Biochemist: A tryptophan, the largest of the aromatic side chains, sits on a helix at the site we are considering on peptidyl-tRNA hydrolase.

The target sequence is: MKQVIVVRSDLEMSKGKIAAQVAHASVIAAFEAYYNHREWFNEWWNSGQKKIVVKVRGEEELVKIYMEAISNGLPASIVRDAGLTELPPGTITAVAIGPAPDDRVDKLTGGLKLL

The starting design, a 94-residue minibinder, is: SPITLEFVKRKFEKKVKKLENDEDPSDEEIKLLEFLSALLIWLPIQEDKAESEGEGPPPPSPEDIIDPEMIEQLKKQFGEEIVEEFLKEVKEDD

Co-folded model of the target and the binder:
Amino acid sequence: MKQVIVVRSDLEMSKGKIAAQVAHASVIAAFEAYYNHREWFNEWWNSGQKKIVVKVRGEEELVKIYMEAISNGLPASIVRDAGLTELPPGTITAVAIGPAPDDRVDKLTGGLKLL
Amino acid sequence: SPITLEFVKRKFEKKVKKLENDEDPSDEEIKLLEFLSALLIWLPIQEDKAESEGEGPPPPSPEDIIDPEMIEQLKKQFGEEIVEEFLKEVKEDD
């Protein structure tokens, strides 16, 4: 079981901002798994909550990955910035996929570069 | 209890705001954020279980809400210092 969080490399975010967006995305997707894929959540939670952060170049790729995750019945989240930084309010910054079986998550994210 | 969840939410958001302008956050700060994220997931789940099993004795302290075995798992996963400092802050907020 793993969770993969996808961030945008085209935004000028500090490392701290990236960490914050990753945390928001991770929490929301974990709740989706708890309510909709309880067995996946329980295994992930009890095995150490493995997280991997990867990157894409822009918003279009983020949204596409999110929509593919939803259409495949995977736990997923999409995060918007609240406008507390240099980014415009409502900027999409991150997507989380899982927790889910490694092979299911890898079909969507396995070709993406590590952050 | 709801107060405990609200406290965790406040600490999480405070850490997020602090990190938003940090170009080189320490490993310890990132680990603290991960710990707070884990609590944000776990606490609502425990409230669901308590509600399903009916109303019990008076609301416990934060340590009582978090199962002792879970506290030890959290210490093992995130470090004893992070967990103990958080529990100290919860008591001081009373």

Structural biologist: All structures and effects here come from computation, not experiment. Each variant is compared with the template, meaning the best design so far.

Biochemist: What does E20K+A38Q+L40F in the binder do to predicted affinity?

Structural biologist: E20 is in helix 1 and the other two are in helix 2. The starting design has no reliable placement on the target, so their contacts are unknown. The replacements reduce predicted affinity. The variant cannot be placed either, which leaves the loss unexplained.

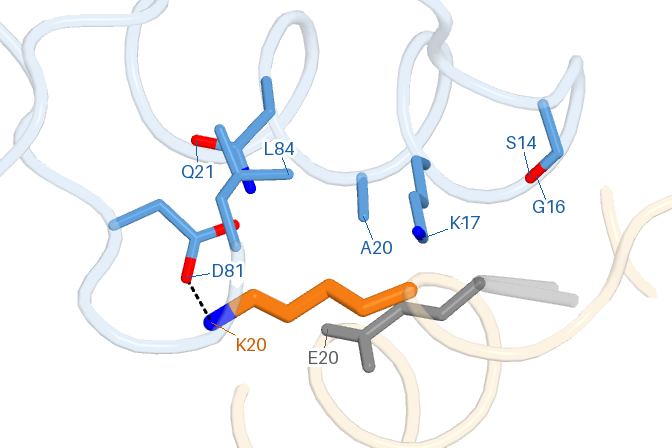
Binder E20K near target K17, A20, Q21 and D81, with the old side chain gray, the new one orange and target residues blue. These views use one predicted model apiece and draw its polar contacts as dashes; only those that persist from model to model count as bonds in the text.

Biochemist: Following E20Q+D22E+E23D, how does the binder compare with the template?

Structural biologist: These acidic residues lie in helix 1 and the following loop, with no known partners. The variant is predicted to bind worse. The chemistry changes only modestly, and its position on the target remains uncertain.

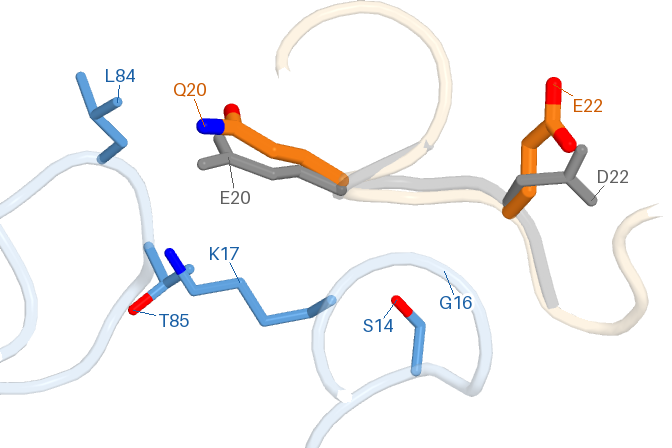
Binder E20Q+D22E with target S14, G16, K17, L84 and T85.

Biochemist: Tell me if E23D+I45Y+M70F compromises modelled binding.

Structural biologist: The positions are in the loop, helix 2 and helix 3, again without assignable contacts. Yes, modelled binding is compromised. Adding two aromatic rings alongside the shorter acid yields no dependable complex.

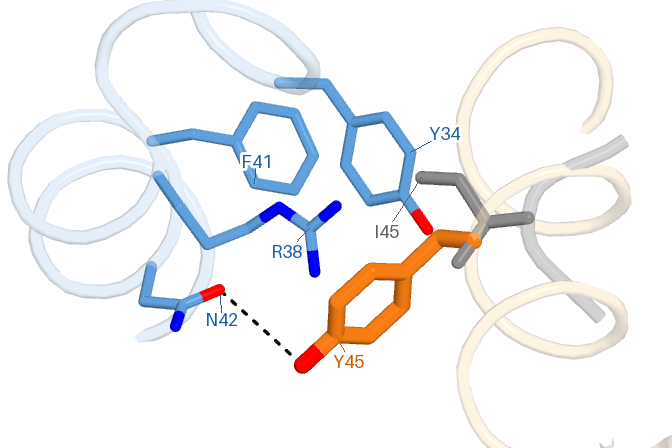
Binder I45Y with target Y34, R38, F41 and N42.

Biochemist: Does the D22L variant gain or lose affinity in the predictions?

Structural biologist: This loop aspartate has no established partner. The variant loses predicted affinity. Leucine trades a charge for a hydrophobic group, but there is no trustworthy interface from which to read a cause.

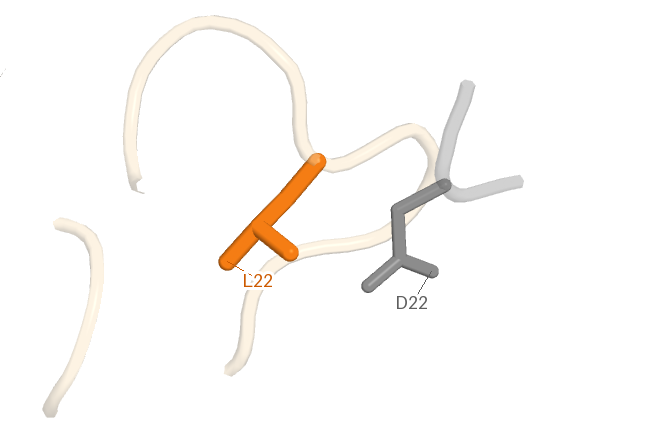
Binder D22L, with the old binder laid onto the new pose and no target residue close enough to draw.

Biochemist: Would you label L19I+E20R+E23Q a gain, a loss or neutral?

Structural biologist: These residues span late helix 1 and the loop, and their contacts are unresolved. It is a predicted loss. The region becomes more positive, yet the binder still finds no definite position.

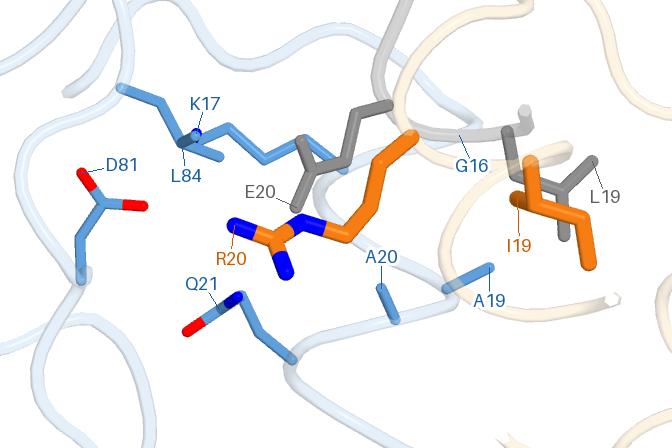
Binder L19I+E20R with target G16, K17, A20, Q21 and D81.

Biochemist: What does D22A do to expected affinity?

Structural biologist: It replaces the same loop aspartate, still without known contacts, and reduces expected affinity. Placement stays uncertain. Since both leucine and alanine fare worse here, aspartate may suit the loop's shape, though no contact shows that.

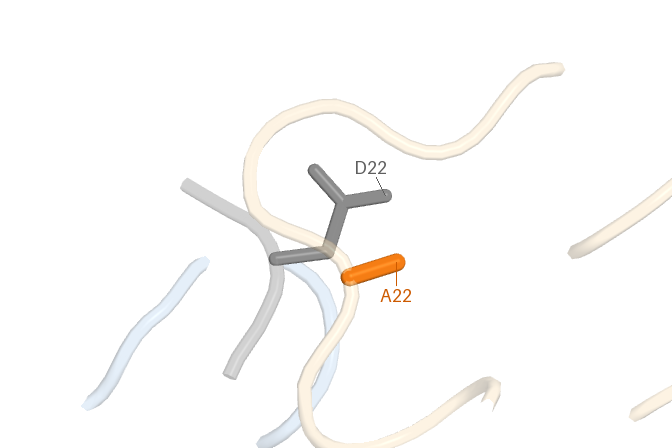
Binder D22A, with no target residue near enough to draw.

Biochemist: After P44M, how does the binder compare with the template?

Structural biologist: P44 lies within helix 2, with no contacts I can assign. The variant is predicted to bind far better, and becomes the template. There is now a well-defined complex, in which binder M44 rests against target F31. Proline lacks the backbone NH that a helix uses for hydrogen bonding, so methionine probably both steadies helix 2 and gives the aromatic ring a flexible, hydrophobic partner.

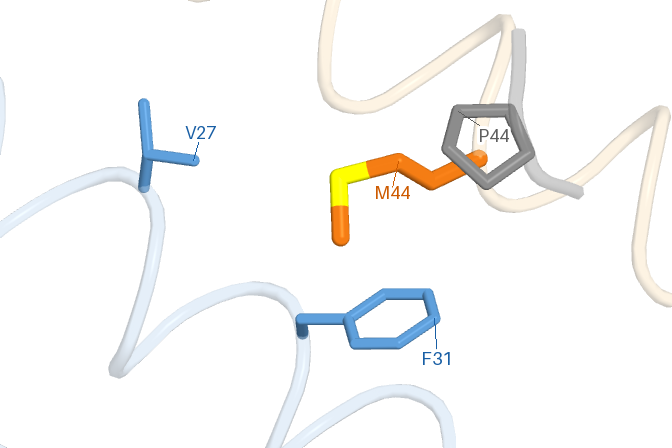
Binder P44M with target V27 and F31.

Biochemist: Tell me if I45V, next along helix 2, compromises modelled binding.

Structural biologist: Binder I45 lies against target Y34 and F41. The replacement strengthens modelled binding and is carried forward. Valine keeps both partners with one carbon fewer, which suggests that a compact side chain fits more comfortably against these rings.

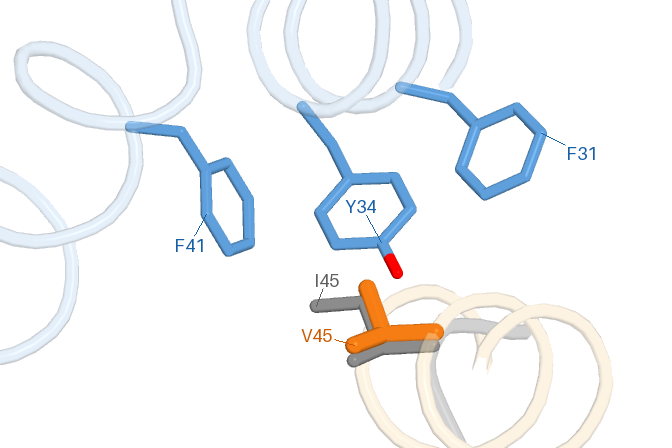
Binder I45V with target F31, Y34 and F41.

Biochemist: Does the V16A variant gain or lose predicted affinity?

Structural biologist: Binder V16, in helix 1, packs against target H24. The variant gains predicted affinity and becomes the template. Alanine only grazes target A20 and H24, so added packing at this position is an unlikely explanation. Less bulk may let the helix settle, and alanine also favors helices more than valine does.

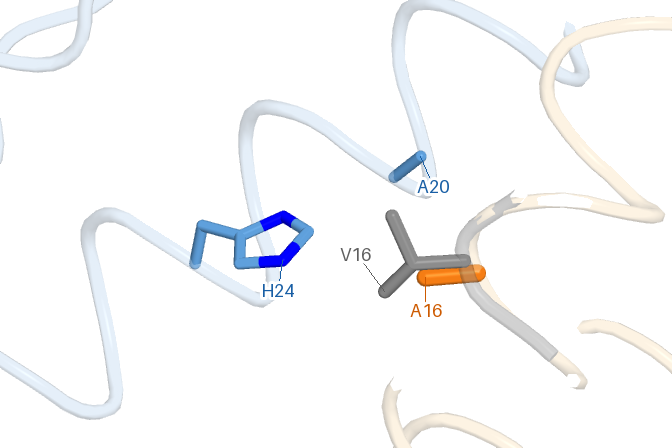
Binder V16A with target A20 and H24.

Biochemist: Label E13P+A38M+D48R as gain, loss or neutral.

Structural biologist: Binder E13, in helix 1, hydrogen-bonds to target H24. In helix 2, A38 brushes target W45 and Q49, while binder D48 packs against and hydrogen-bonds to target Y34 and Y35. This is a large predicted loss, and the binder no longer has a reliable placement. Proline removes a hydrogen-bonding side chain and may distort helix 1, but either accompanying replacement could also be responsible.

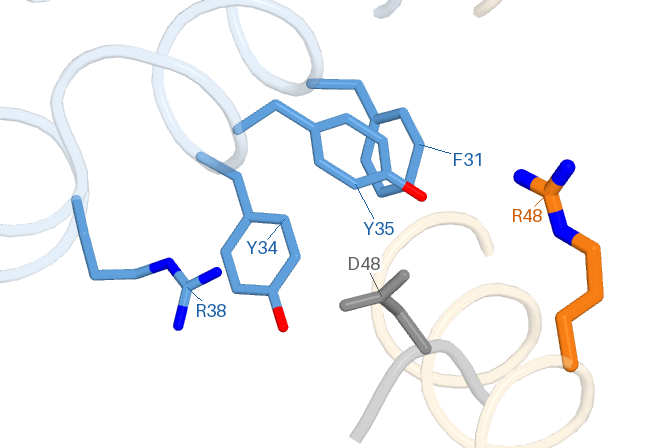
Binder D48R, laid onto the earlier design's pose, with target F31, Y34, Y35 and R38.

Biochemist: What does A38T+D48F+E89Q do to computed affinity?

Structural biologist: Binder A38 and D48 have the contacts just described, and E89, in helix 4, has no persistent partner. The combination raises computed affinity, and all three replacements enter the template. Binder T38 now packs against target W45 and hydrogen-bonds to target Q49. Binder F48 gives up aspartate's hydrogen bonds but lies against target F31, Y34 and Y35, while binder Q89 still makes no lasting contact. Threonine's methyl and hydroxyl plausibly suit its mixed surroundings, and phenylalanine suits an aromatic cluster, but their contributions cannot be separated.

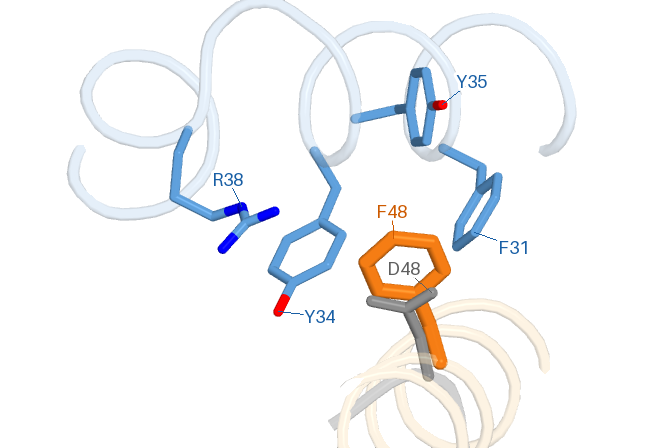
Binder D48F with target F31, Y34, Y35 and R38.

Biochemist: Following E23P, how does the binder compare with the template?

Structural biologist: Binder E23, in the loop, rests on target S14. The variant is predicted to bind comparably, so the template stays. Proline lightly touches target S14, K15 and G16, suggesting that the glutamate's packing is dispensable.

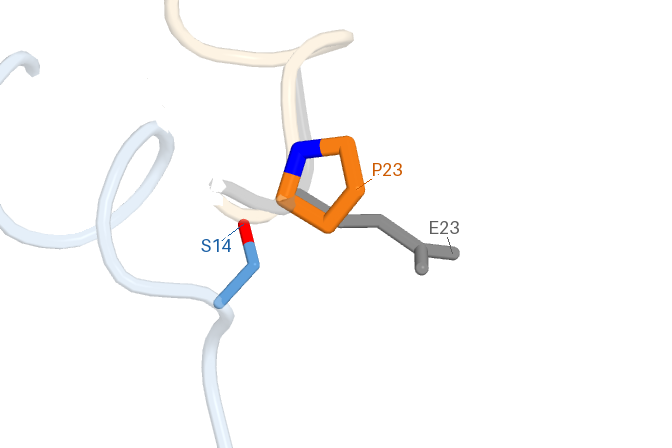
Binder E23P with target S14.

Biochemist: Tell me if E23P+G56S+Q77K compromises predicted binding.

Structural biologist: Binder E23 again starts against target S14. Binder G56 is a loop residue without a steady partner, and Q77, in helix 3, hydrogen-bonds to target Q49. No, predicted binding is intact, at about the same level, and the template is unchanged. Proline makes the same glancing contacts, serine gains no partner, and binder K77 bonds to the backbone of target G48. One hydrogen bond may simply substitute for another.

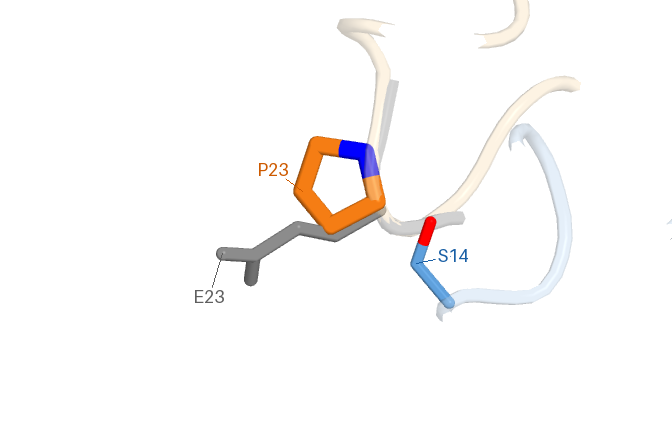
Binder E23P in the combined variant, with target S14.

Biochemist: Does E13T+I41W+V45Y gain or lose modelled affinity?

Structural biologist: Binder E13 bonds to target H24. In helix 2, I41 nestles among target V27, A30, F41 and W45, and binder V45 meets target Y34 and F41. The variant loses a great deal of modelled affinity, and no credible complex remains. Two large rings may overcrowd a surface that accommodates aliphatic side chains, although shortening binder E13 could matter too.

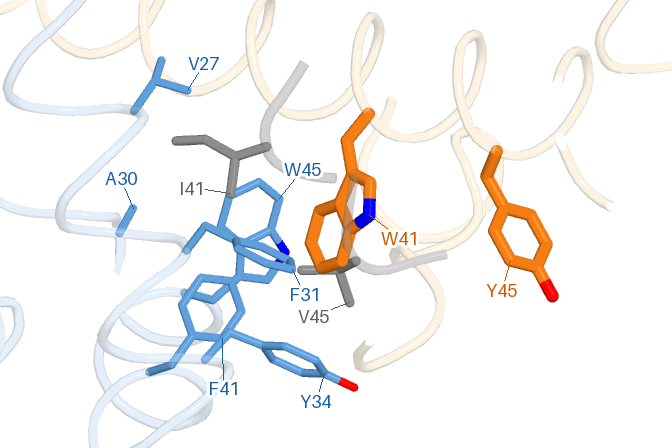
Binder I41W+V45Y, laid onto the earlier design's pose, with target V27, A30, Y34, F41 and W45.

Biochemist: Is P25L+I41V+F48K a gain, a loss or neutral?

Structural biologist: Binder P25, in the loop, lies against target K15 and G16. Binder I41 occupies that hydrophobic patch, and binder F48 meets target F31, Y34 and Y35. It is a predicted loss. Leucine only skims proline's partners, while valine keeps isoleucine's. Lysine retains both tyrosines and hydrogen-bonds to target Y35, but loses target F31.

Elsewhere, binder D22 exchanges its backbone bond with target G16 for a hydrogen bond to target S14, and binder I30 picks up target A19. Packing is lost between binder E23 and target S14, and between binder M70 and target W45. Poorer packing overall is a plausible cause, with no single replacement isolated.

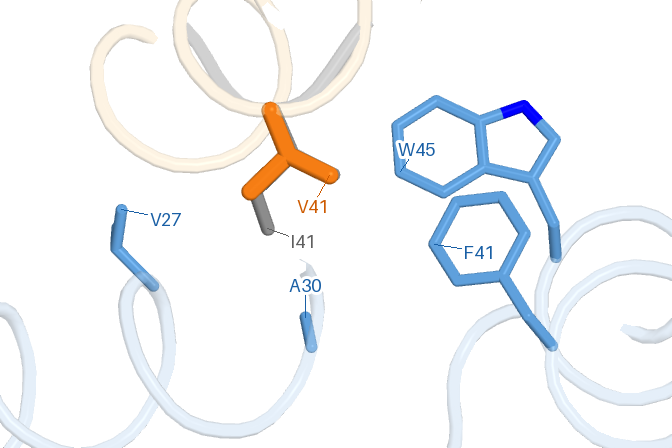
Binder I41V with target V27, A30, F41 and W45.

Biochemist: What does I30Q do to expected affinity?

Structural biologist: Binder I30, early in helix 2, leans on target K15. The replacement sharply reduces expected affinity, and the binder's placement becomes uncertain. Lysine has a long hydrocarbon stem beneath its charge, and isoleucine probably covers it better than polar glutamine can. The binder's own packing might also suffer.

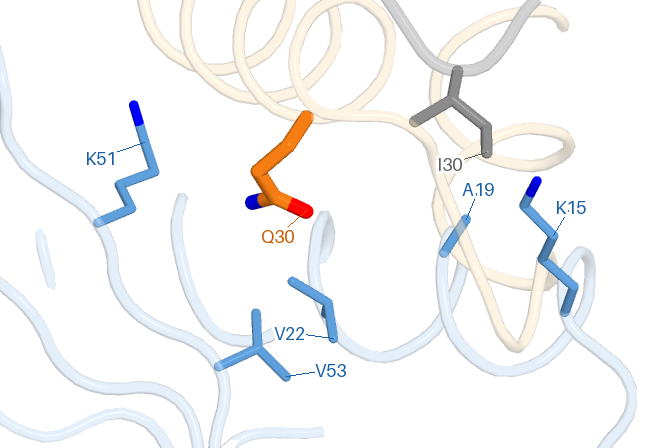
Binder I30Q, laid onto the earlier design's pose, with target K15, A19, V22, K51 and V53.

Biochemist: Following L19Q+D22Y+D24W, how does the binder compare with the template?

Structural biologist: Binder L19, in helix 1, packs against target G16. In the binder's loop, D22 makes a backbone-to-backbone hydrogen bond with that glycine, and D24 just reaches target K15. The variant is predicted to bind far worse, with no dependable placement. Glycine permits a close approach, which losing leucine and adding two bulky rings may disrupt, but the individual effects are unknown.

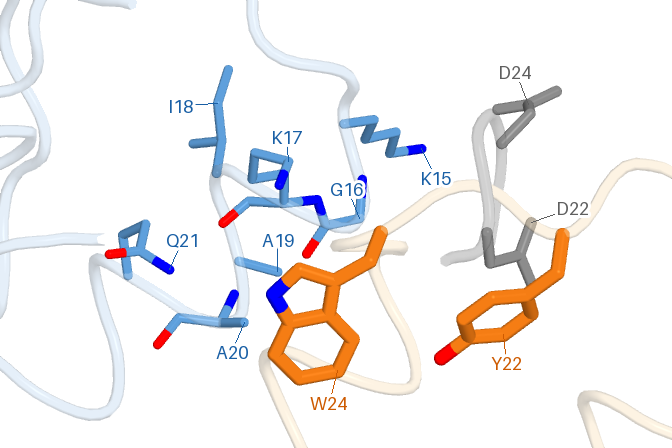
Binder D22Y+D24W, laid onto the earlier design's pose, with target K15, G16, K17 and A20.

Biochemist: Which design comes out best overall?

Structural biologist: The template carrying V16A+A38T+P44M+I45V+D48F+E89Q. It has a confidently modelled interface and is predicted to bind far better than the start.

Its sequence is: SPITLEFVKRKFEKKAKKLENDEDPSDEEIKLLEFLSTLLIWLMVQEFKAESEGEGPPPPSPEDIIDPEMIEQLKKQFGEEIVEEFLKQVKEDD

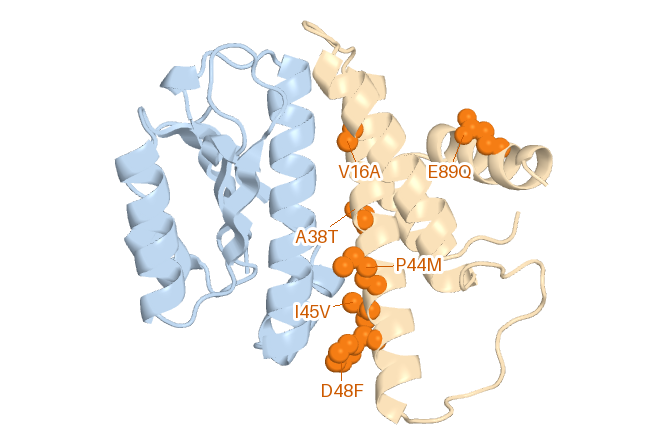
The whole final complex, with the target pale blue, the binder pale orange and side chains that differ from the start as orange spheres.

Biochemist: What does this target want from a binder, then?

Structural biologist: The predictions favor a helix 2 that presents hydrophobic side chains of the right size to the target's aromatic surface. The clearest evidence is for methionine at binder position 44, against target F31, and compact valine at binder position 45, against target Y34 and F41. Binder T38, I41 and F48 also appear well suited, offering a small hydrogen-bonding group, a branched aliphatic group and an aromatic ring, though they change only in combinations. Binder W42 and M70 add packing around target W45, and binder Q77 supplies a polar partner for target Q49.

In helix 1, the predictions favor a small residue at position 16, with binder F12 and E13 engaging target H24. Around target K15 and G16, the modelled interface uses nonpolar binder L19, P25 and I30, a backbone bond from binder D22 and a salt bridge from binder D27. Binder E20 hydrogen-bonds to target Q21 but sits near the like charge of target D81, a possible remaining weakness.

The predictions argue against proline at binder position 44, although the loop tolerates it at 23, and against glutamine at 30. Less certainly, because the evidence comes from combined replacements, they disfavor large rings at binder positions 22, 24, 41 and 45, a positive charge at 48, and giving up the glutamate at 13.